# Designing a nanobody against Glutaredoxin 4

The target is Glutaredoxin 4, from Mesangiospermae: MLGHSANEPDTHDDFKPTNKLENSGLTLKDLVEQDVKDNRVMLYMKGVPDLPQCGFSSLAVRVLKQYNVPLGARNILEDPELKSAVKAFSHWPTFPQIFIKGEFIGGSDIILNMHQTGELKEKLQDISANQEKSE

The starting nanobody, numbered sequentially along its chain: QVQLVETGGGLVQAGGSLRLSCATSGFTFSRSTMGWYRQAPGKERELVASIDSLGETDYADSVKGRFTISRDNAKNTISLEMNSLKPDDTAVYYCNIFRPGRGPTENWGQGTQVTVSS

Backbone model:
Amino acid sequence: MLGHSANEPDTHDDFKPTNKLENSGLTLKDLVEQDVKDNRVMLYMKGVPDLPQCGFSSLAVRVLKQYNVPLGARNILEDPELKSAVKAFSHWPTFPQIFIKGEFIGGSDIILNMHQTGELKEKLQDISANQEKSE
Amino acid sequence: QVQLVETGGGLVQAGGSLRLSCATSGFTFSRSTMGWYRQAPGKERELVASIDSLGETDYADSVKGRFTISRDNAKNTISLEMNSLKPDDTAVYYCNIFRPGRGPTENWGQGTQVTVSS
Repeated sequence: MLGHSANEPDTHDDFKPTNKLENSGLTLKDLVEQDVKDNRVMLYMKGVPDLPQCGFSSLAVRVLKQYNVPLGARNILEDPELKSAVKAFSHWPTFPQIFIKGEFIGGSDIILNMHQTGELKEKLQDISANQEKSE
Repeated sequence: QVQLVETGGGLVQAGGSLRLSCATSGFTFSRSTMGWYRQAPGKERELVASIDSLGETDYADSVKGRFTISRDNAKNTISLEMNSLKPDDTAVYYCNIFRPGRGPTENWGQGTQVTVSS
């Protein structure tokens, strides 16, 4: 009876109106929670990974791509309410923002430092070898 | 131990400018993300500007275009240049450090009063 959320909702449609999205803070908080749950590596950035619109967002993408892991992303420049919701969720004021395994890690400065020290490699090693399927 | 000392406030006419400074010690400043907050009487403290260790900034909509945050790693300071000041900018201004996932620390300084007269 009950389906799954996102594009395949876990409550599965019986009561939930599929063509109406509430653009409230609660709805966006749920979206952010689902994003970081659904994506082992999740990035909120200025632009998109194929076309970053800020040097710091570009840096985050370049660092993360070296690890050959699936990367979820959302562009906060076109959605001020999403930007606000992500800042509230992470308690972090700047972008990009990187989440790994549901944990807020930091922005470009933190991820670059972790890359240079080898900590990022250790944190991402099991993702590339054990990618989640059909959840 | 972390110390944060805000200076540069004062009384200014609407349309005027001020530059605030936050002197810091007791932490690795060059790796920090920091911000300026303000608190008007009877209101909650709100974030107005932030800057990360690489210089990426963010601003509240109410101050965007008028305020500029900057950092000086040689002096371990952040600054807030405030232009086109309005009476609504009247508040005590504070700086603080952001902690990943936890927001600002509980270690607030005394702040610096900014009063904008009409």

Every structure and outcome here is a computed prediction, and none has been measured.

## Contacts across the CDR loops

Trial 1. What happens if the binder takes L54I in CDR2 and F98Y in CDR3?

Prediction: The pair is expected to reduce affinity, so the starting design remains the baseline. Leu54 rests against the target's Phe56, Ser108 and Asp109, and Phe98 against its Trp92 and Pro93. With a shifted branch and an added hydroxyl, the variant cannot be placed reliably. Either mutation could be responsible.

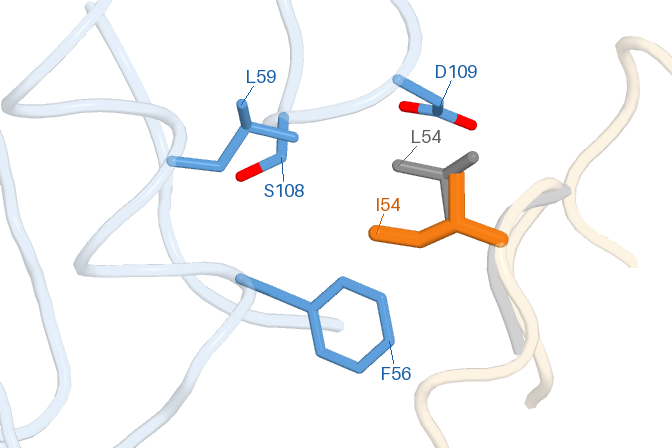
L54I beside target Phe56, Ser108 and Asp109, with the old side chain gray, the new one orange and target residues blue. Throughout, dashed lines are the polar contacts of just the one model drawn; the text goes by what most predictions agree on, which may be fewer bonds.

Trial 2. How does E56I in CDR2 fare?

Prediction: The modelled interface deteriorates. Binder Glu56 forms a salt bridge with target Lys46 and lies against target Phe56 and Thr94. Isoleucine yields no dependable pose, perhaps because it offers the lysine no polar partner.

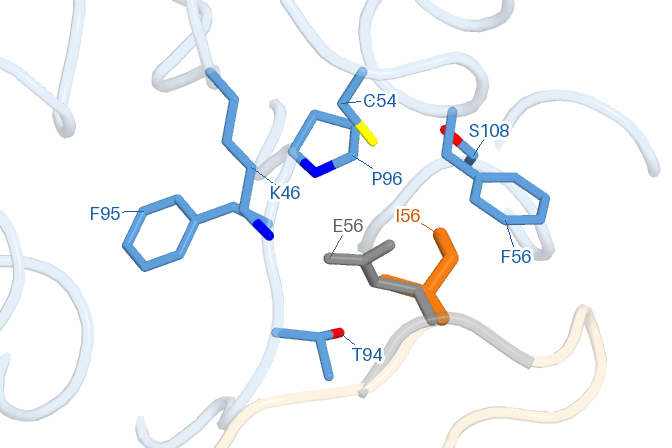
E56I near target Lys46, Phe56 and Thr94.

Trial 3. What about T33N in CDR1?

Prediction: It is predicted to be harmful. Thr33 sits against the target's Trp92 and Pro93, and with asparagine the binder's placement becomes uncertain. Those rings plausibly suit threonine's methyl group better than a polar amide.

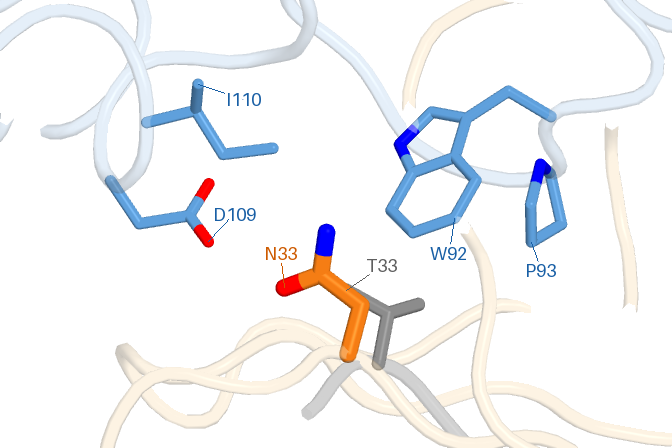
T33N near target Trp92 and Pro93.

Trial 4. Does R31K, also in CDR1, matter?

Prediction: It is predicted to be harmless but no real gain, so the baseline keeps arginine. Arg31 hydrogen-bonds to target Asn113, whereas lysine finds no lasting contact. That bond apparently contributes little.

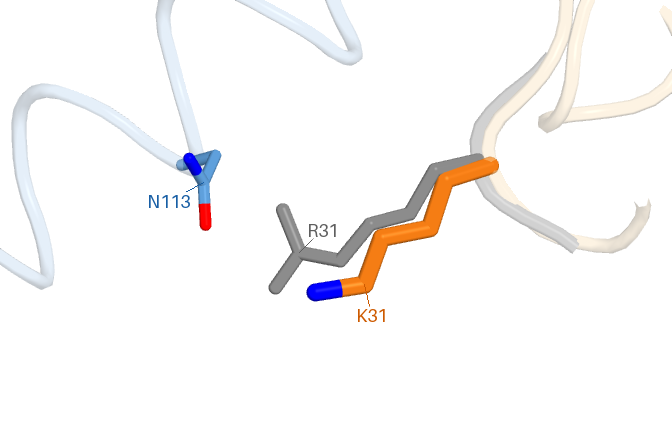
R31K beside target Asn113.

## CDR2 and CDR3 around target Phe56 and Trp92

Trial 5. What does E56Q do in CDR2?

Prediction: It is predicted to strengthen binding and enters the baseline. Glutamine gives up the salt bridge to target Lys46, stays against target Phe56 and Thr94, and adds a hydrogen bond to the backbone of target Phe95. An amide can both donate and accept hydrogen bonds, which may suit this site better than either glutamate's charge or isoleucine's hydrocarbon.

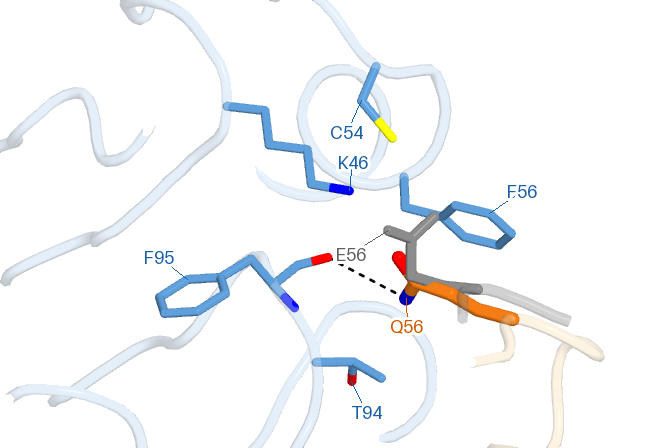
E56Q among target Lys46, Phe56, Thr94 and Phe95.

Trial 6. What follows from L54F in CDR2 with P100I in CDR3?

Prediction: The modelled interface improves greatly, and both mutations carry forward. Phe54 keeps leucine's contacts with target Phe56, Ser108 and Asp109 and also reaches target Leu59. Ile100 meets target Trp92, Phe104 and Ile110, as proline does. Elsewhere, binder Asp52 stops packing against target Asp109, and binder Gly101 loses a backbone hydrogen bond to target Ser90. Fuller cover of nonpolar surface may outweigh those losses, though neither mutation can claim the gain alone.

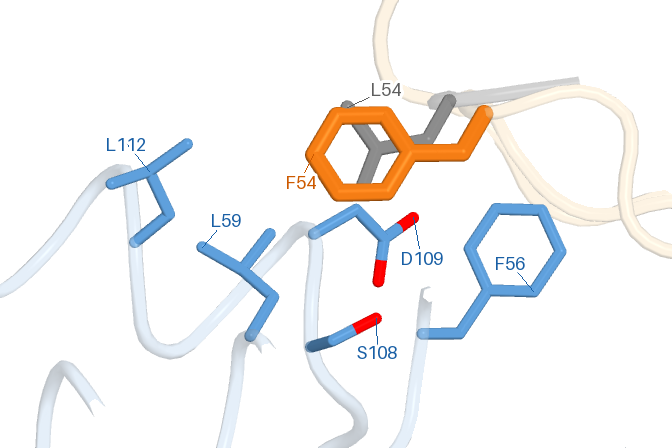
L54F beside target Phe56, Leu59, Ser108 and Asp109.

## CDR2 and the target's charged residues

Trial 7. Suppose CDR2 takes S53G and D58S: what then?

Prediction: Affinity is expected to fall sharply. In the baseline, Ser53 hydrogen-bonds to target Asp109 through both side chain and backbone, while Asp58 forms salt bridges with target Lys83 and Lys87. Losing the hydroxyl, the charge or both may be why no convincing complex emerges.

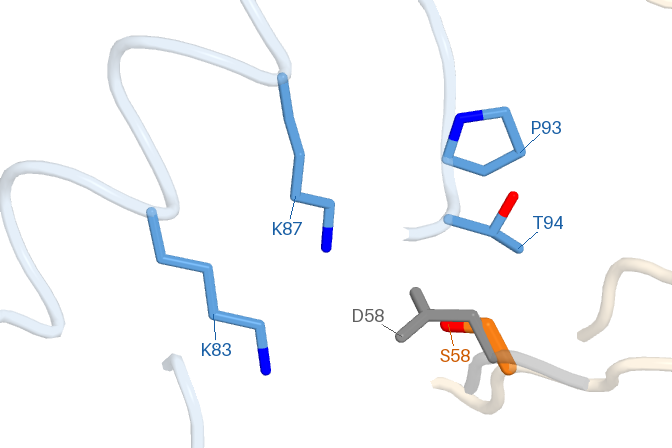
D58S near target Lys83 and Lys87.

Trial 8. And S53F on its own?

Prediction: This is predicted to be very harmful, and the binder's position is left unresolved. Phenylalanine cannot replace serine's side-chain hydrogen bond to target Asp109, and its ring probably crowds that carboxylate.

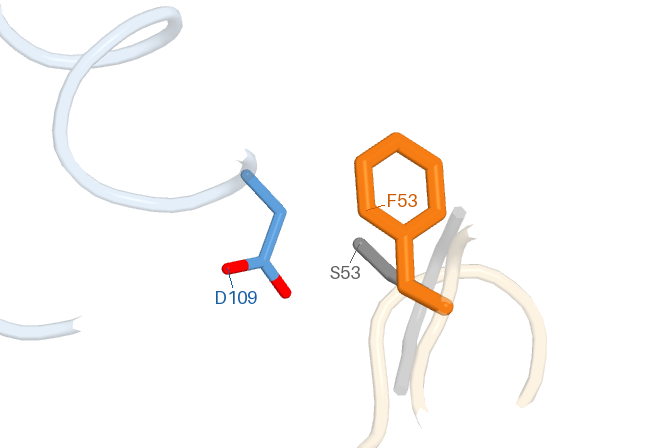
S53F beside target Asp109.

Trial 9. What comes of D52G in CDR2 with I100T in CDR3?

Prediction: The modelled interface deteriorates severely, leaving no trustworthy pose. Glycine removes an acid close to the like-charged target Asp109, but it also makes a backbone more flexible. Threonine puts a smaller, polar group where Ile100 meets target Trp92, Phe104 and Ile110. Either cost could exceed any relief from repulsion.

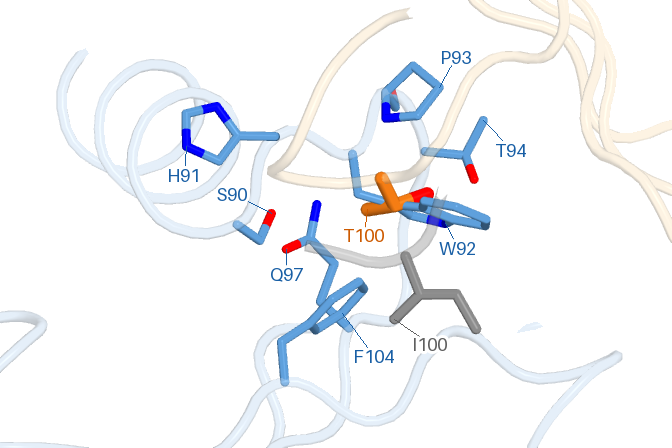
I100T near target Trp92 and Phe104.

Trial 10. How about D52N with D58P, both in CDR2?

Prediction: Together they are predicted to weaken binding greatly, and no clear arrangement is found. Asparagine neutralizes the charge near target Asp109, while proline forfeits the salt bridges to target Lys83 and Lys87 and constrains the backbone. Both trials that remove binder Asp58 fare badly, though neither isolates it.

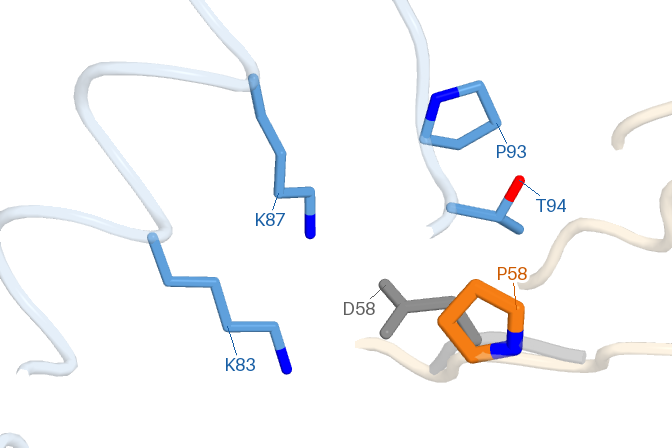
D58P near target Lys83, Lys87 and Pro93.

Trial 11. Where do S53H in CDR2 and R99W in CDR3 lead?

Prediction: They are expected to reduce affinity substantially. Rings replace both Ser53, the partner of target Asp109, and Arg99, which only grazes target His91 and Trp92. The new contacts cannot be read reliably, but crowding at position 53 would agree with S53F.

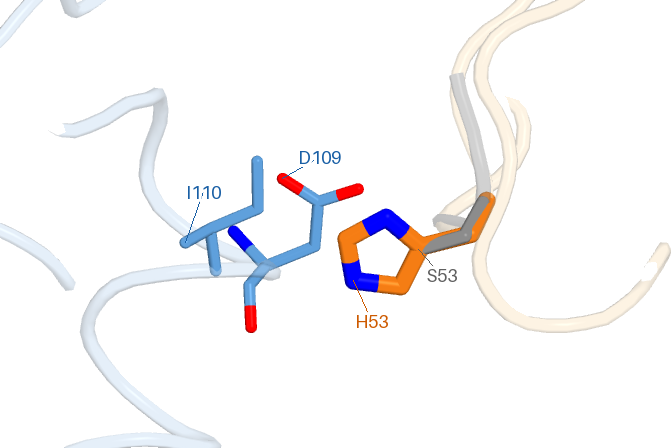
S53H beside target Asp109 and Ile110.

## CDR3 beside target His91 and Trp92

Trial 12. What if CDR3 takes R99F and R102V?

Prediction: The combination is predicted to be harmful. Like the arginines, the new residues stay peripheral: Phe99 brushes target Trp92, and Val102 brushes target His91. Elsewhere, binder Lys64 approaches the like-charged target Lys83, and binder Gln56 loses its packing against target Thr94. These shifts may contribute, as the local contacts explain little.

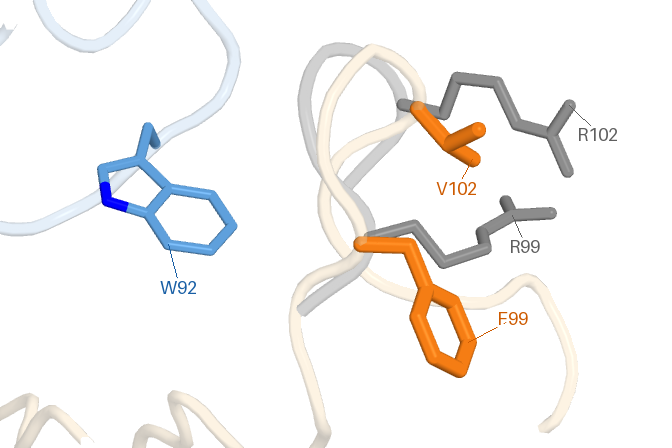
R99F and R102V with target Trp92.

Trial 13. How does the same loop respond to F98W and G101N?

Prediction: Binding is predicted to weaken markedly, with no settled pose. Tryptophan enlarges the ring lying against target Trp92 and Pro93. Asparagine adds a side chain where glycine skims target Ser90, His91 and Phe104. The loop may lack room for one or both.

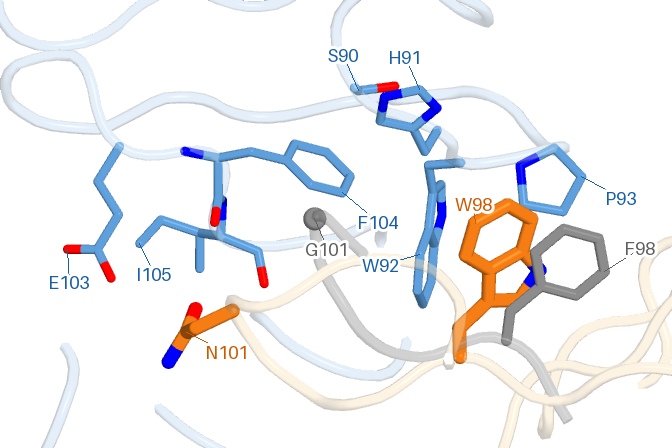
F98W and G101N near target Ser90, His91, Trp92, Pro93 and Phe104.

Trial 14. And to F98Y with G103R?

Prediction: A large loss of affinity is expected. Gly103 makes only glancing contact with target His91, while Phe98 leans on target Trp92 and Pro93. As in trial 1, a variant containing Tyr98 has no reliable placement. The hydroxyl may be unwelcome, but it is never tested alone.

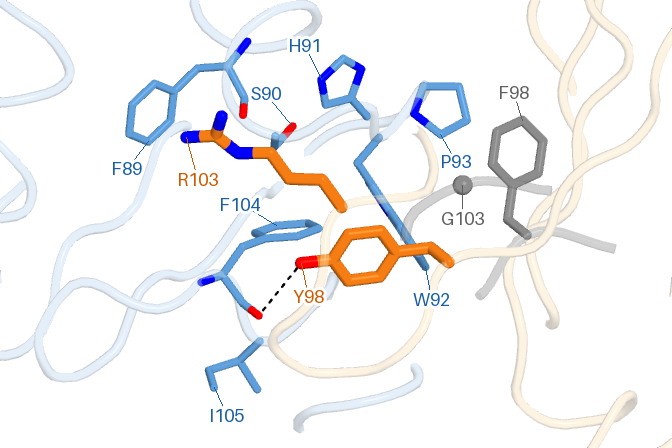
F98Y and G103R near target His91, Trp92 and Pro93.

## CDR2 along target Phe56 and Pro93

Trial 15. What is the effect of F54L with Q56I in CDR2?

Prediction: The modelled interface deteriorates sharply. Leu54 still touches target Phe56, Ser108 and Asp109 but no longer reaches Leu59. Ile56 retains only target Phe56, losing the packing against Thr94 and the hydrogen bonds that the baseline's glutamine makes to target Lys46 and the Phe95 backbone. Both reach and polarity plausibly matter.

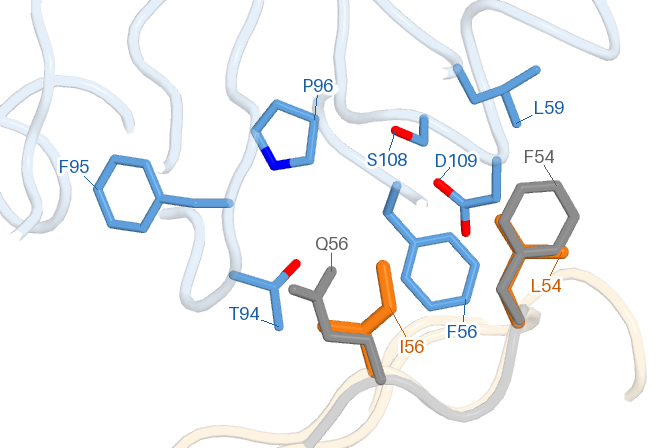
F54L and Q56I among target Phe56, Leu59, Thr94 and Phe95.

Trial 16. What do S50A in CDR2 and R99S in CDR3 bring?

Prediction: They are expected to enhance affinity, and both join the baseline. Alanine, like serine, sits against target Pro93, while Ser99 just brushes target Trp92. Binder Asp52 now packs against and hydrogen-bonds to target Thr94, and binder Asp58 gains contact with target Pro93, although binder Ser53 loses its backbone bond to target Asp109. Dropping a hydroxyl beside proline may let CDR2 settle differently, but the two mutations' shares are unknown.

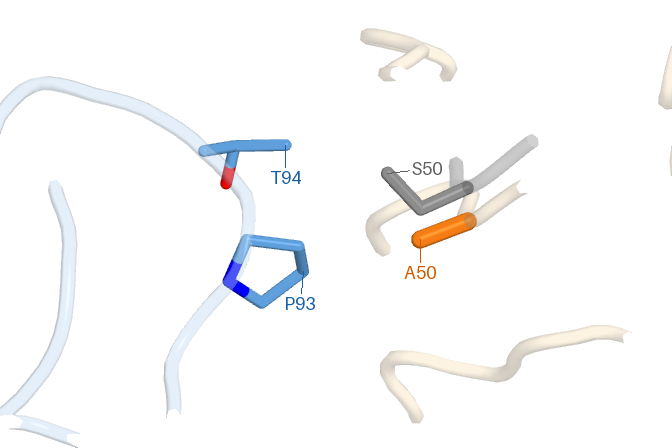
S50A beside target Pro93 and Thr94.

## The whole interface

The best design carries S50A, L54F, E56Q, R99S and P100I. Its interface is modelled with confidence, and it is predicted to bind far better than the starting nanobody.

Its sequence: QVQLVETGGGLVQAGGSLRLSCATSGFTFSRSTMGWYRQAPGKERELVAAIDSFGQTDYADSVKGRFTISRDNAKNTISLEMNSLKPDDTAVYYCNIFSIGRGPTENWGQGTQVTVSS

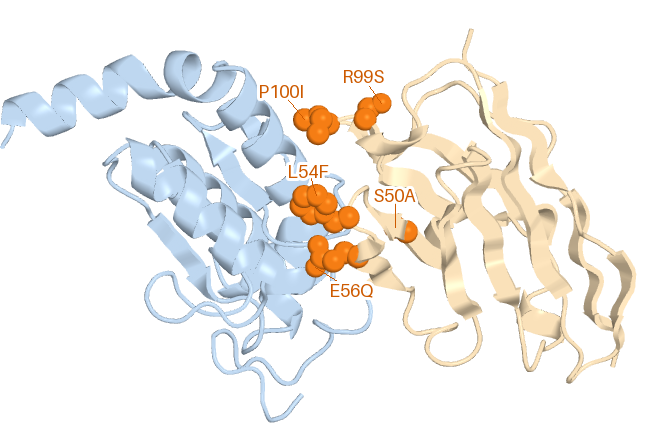
The final complex, with the target pale blue, the binder pale orange and side chains that differ from the start as orange spheres.

The predictions favor a binder that covers two nonpolar patches. Binder Thr33, Ala50, Phe98 and Ile100 gather around target Trp92 and Pro93, with the isoleucine extending to target Phe104 and Ile110. At the other patch, an aromatic ring at binder position 54 spans target Phe56 and Leu59.

Around these patches, the favored design supplies polar partners: an amide at position 56 for target Lys46 and the Phe95 backbone, a small hydroxyl at 53 for target Asp109, and aspartates at 52 and 58 for target Thr94 and Lys87, respectively. Position 31 tolerates lysine, and position 99 needs no large side chain.

Single mutations argue against asparagine at 33, phenylalanine at 53 and isoleucine at 56. With less certainty, since the mutations come in pairs, the predictions also discourage enlarging binder Phe98, making position 100 polar, replacing binder Asp52 or Asp58, and adding aromatic rings or bulk along the edge of CDR3.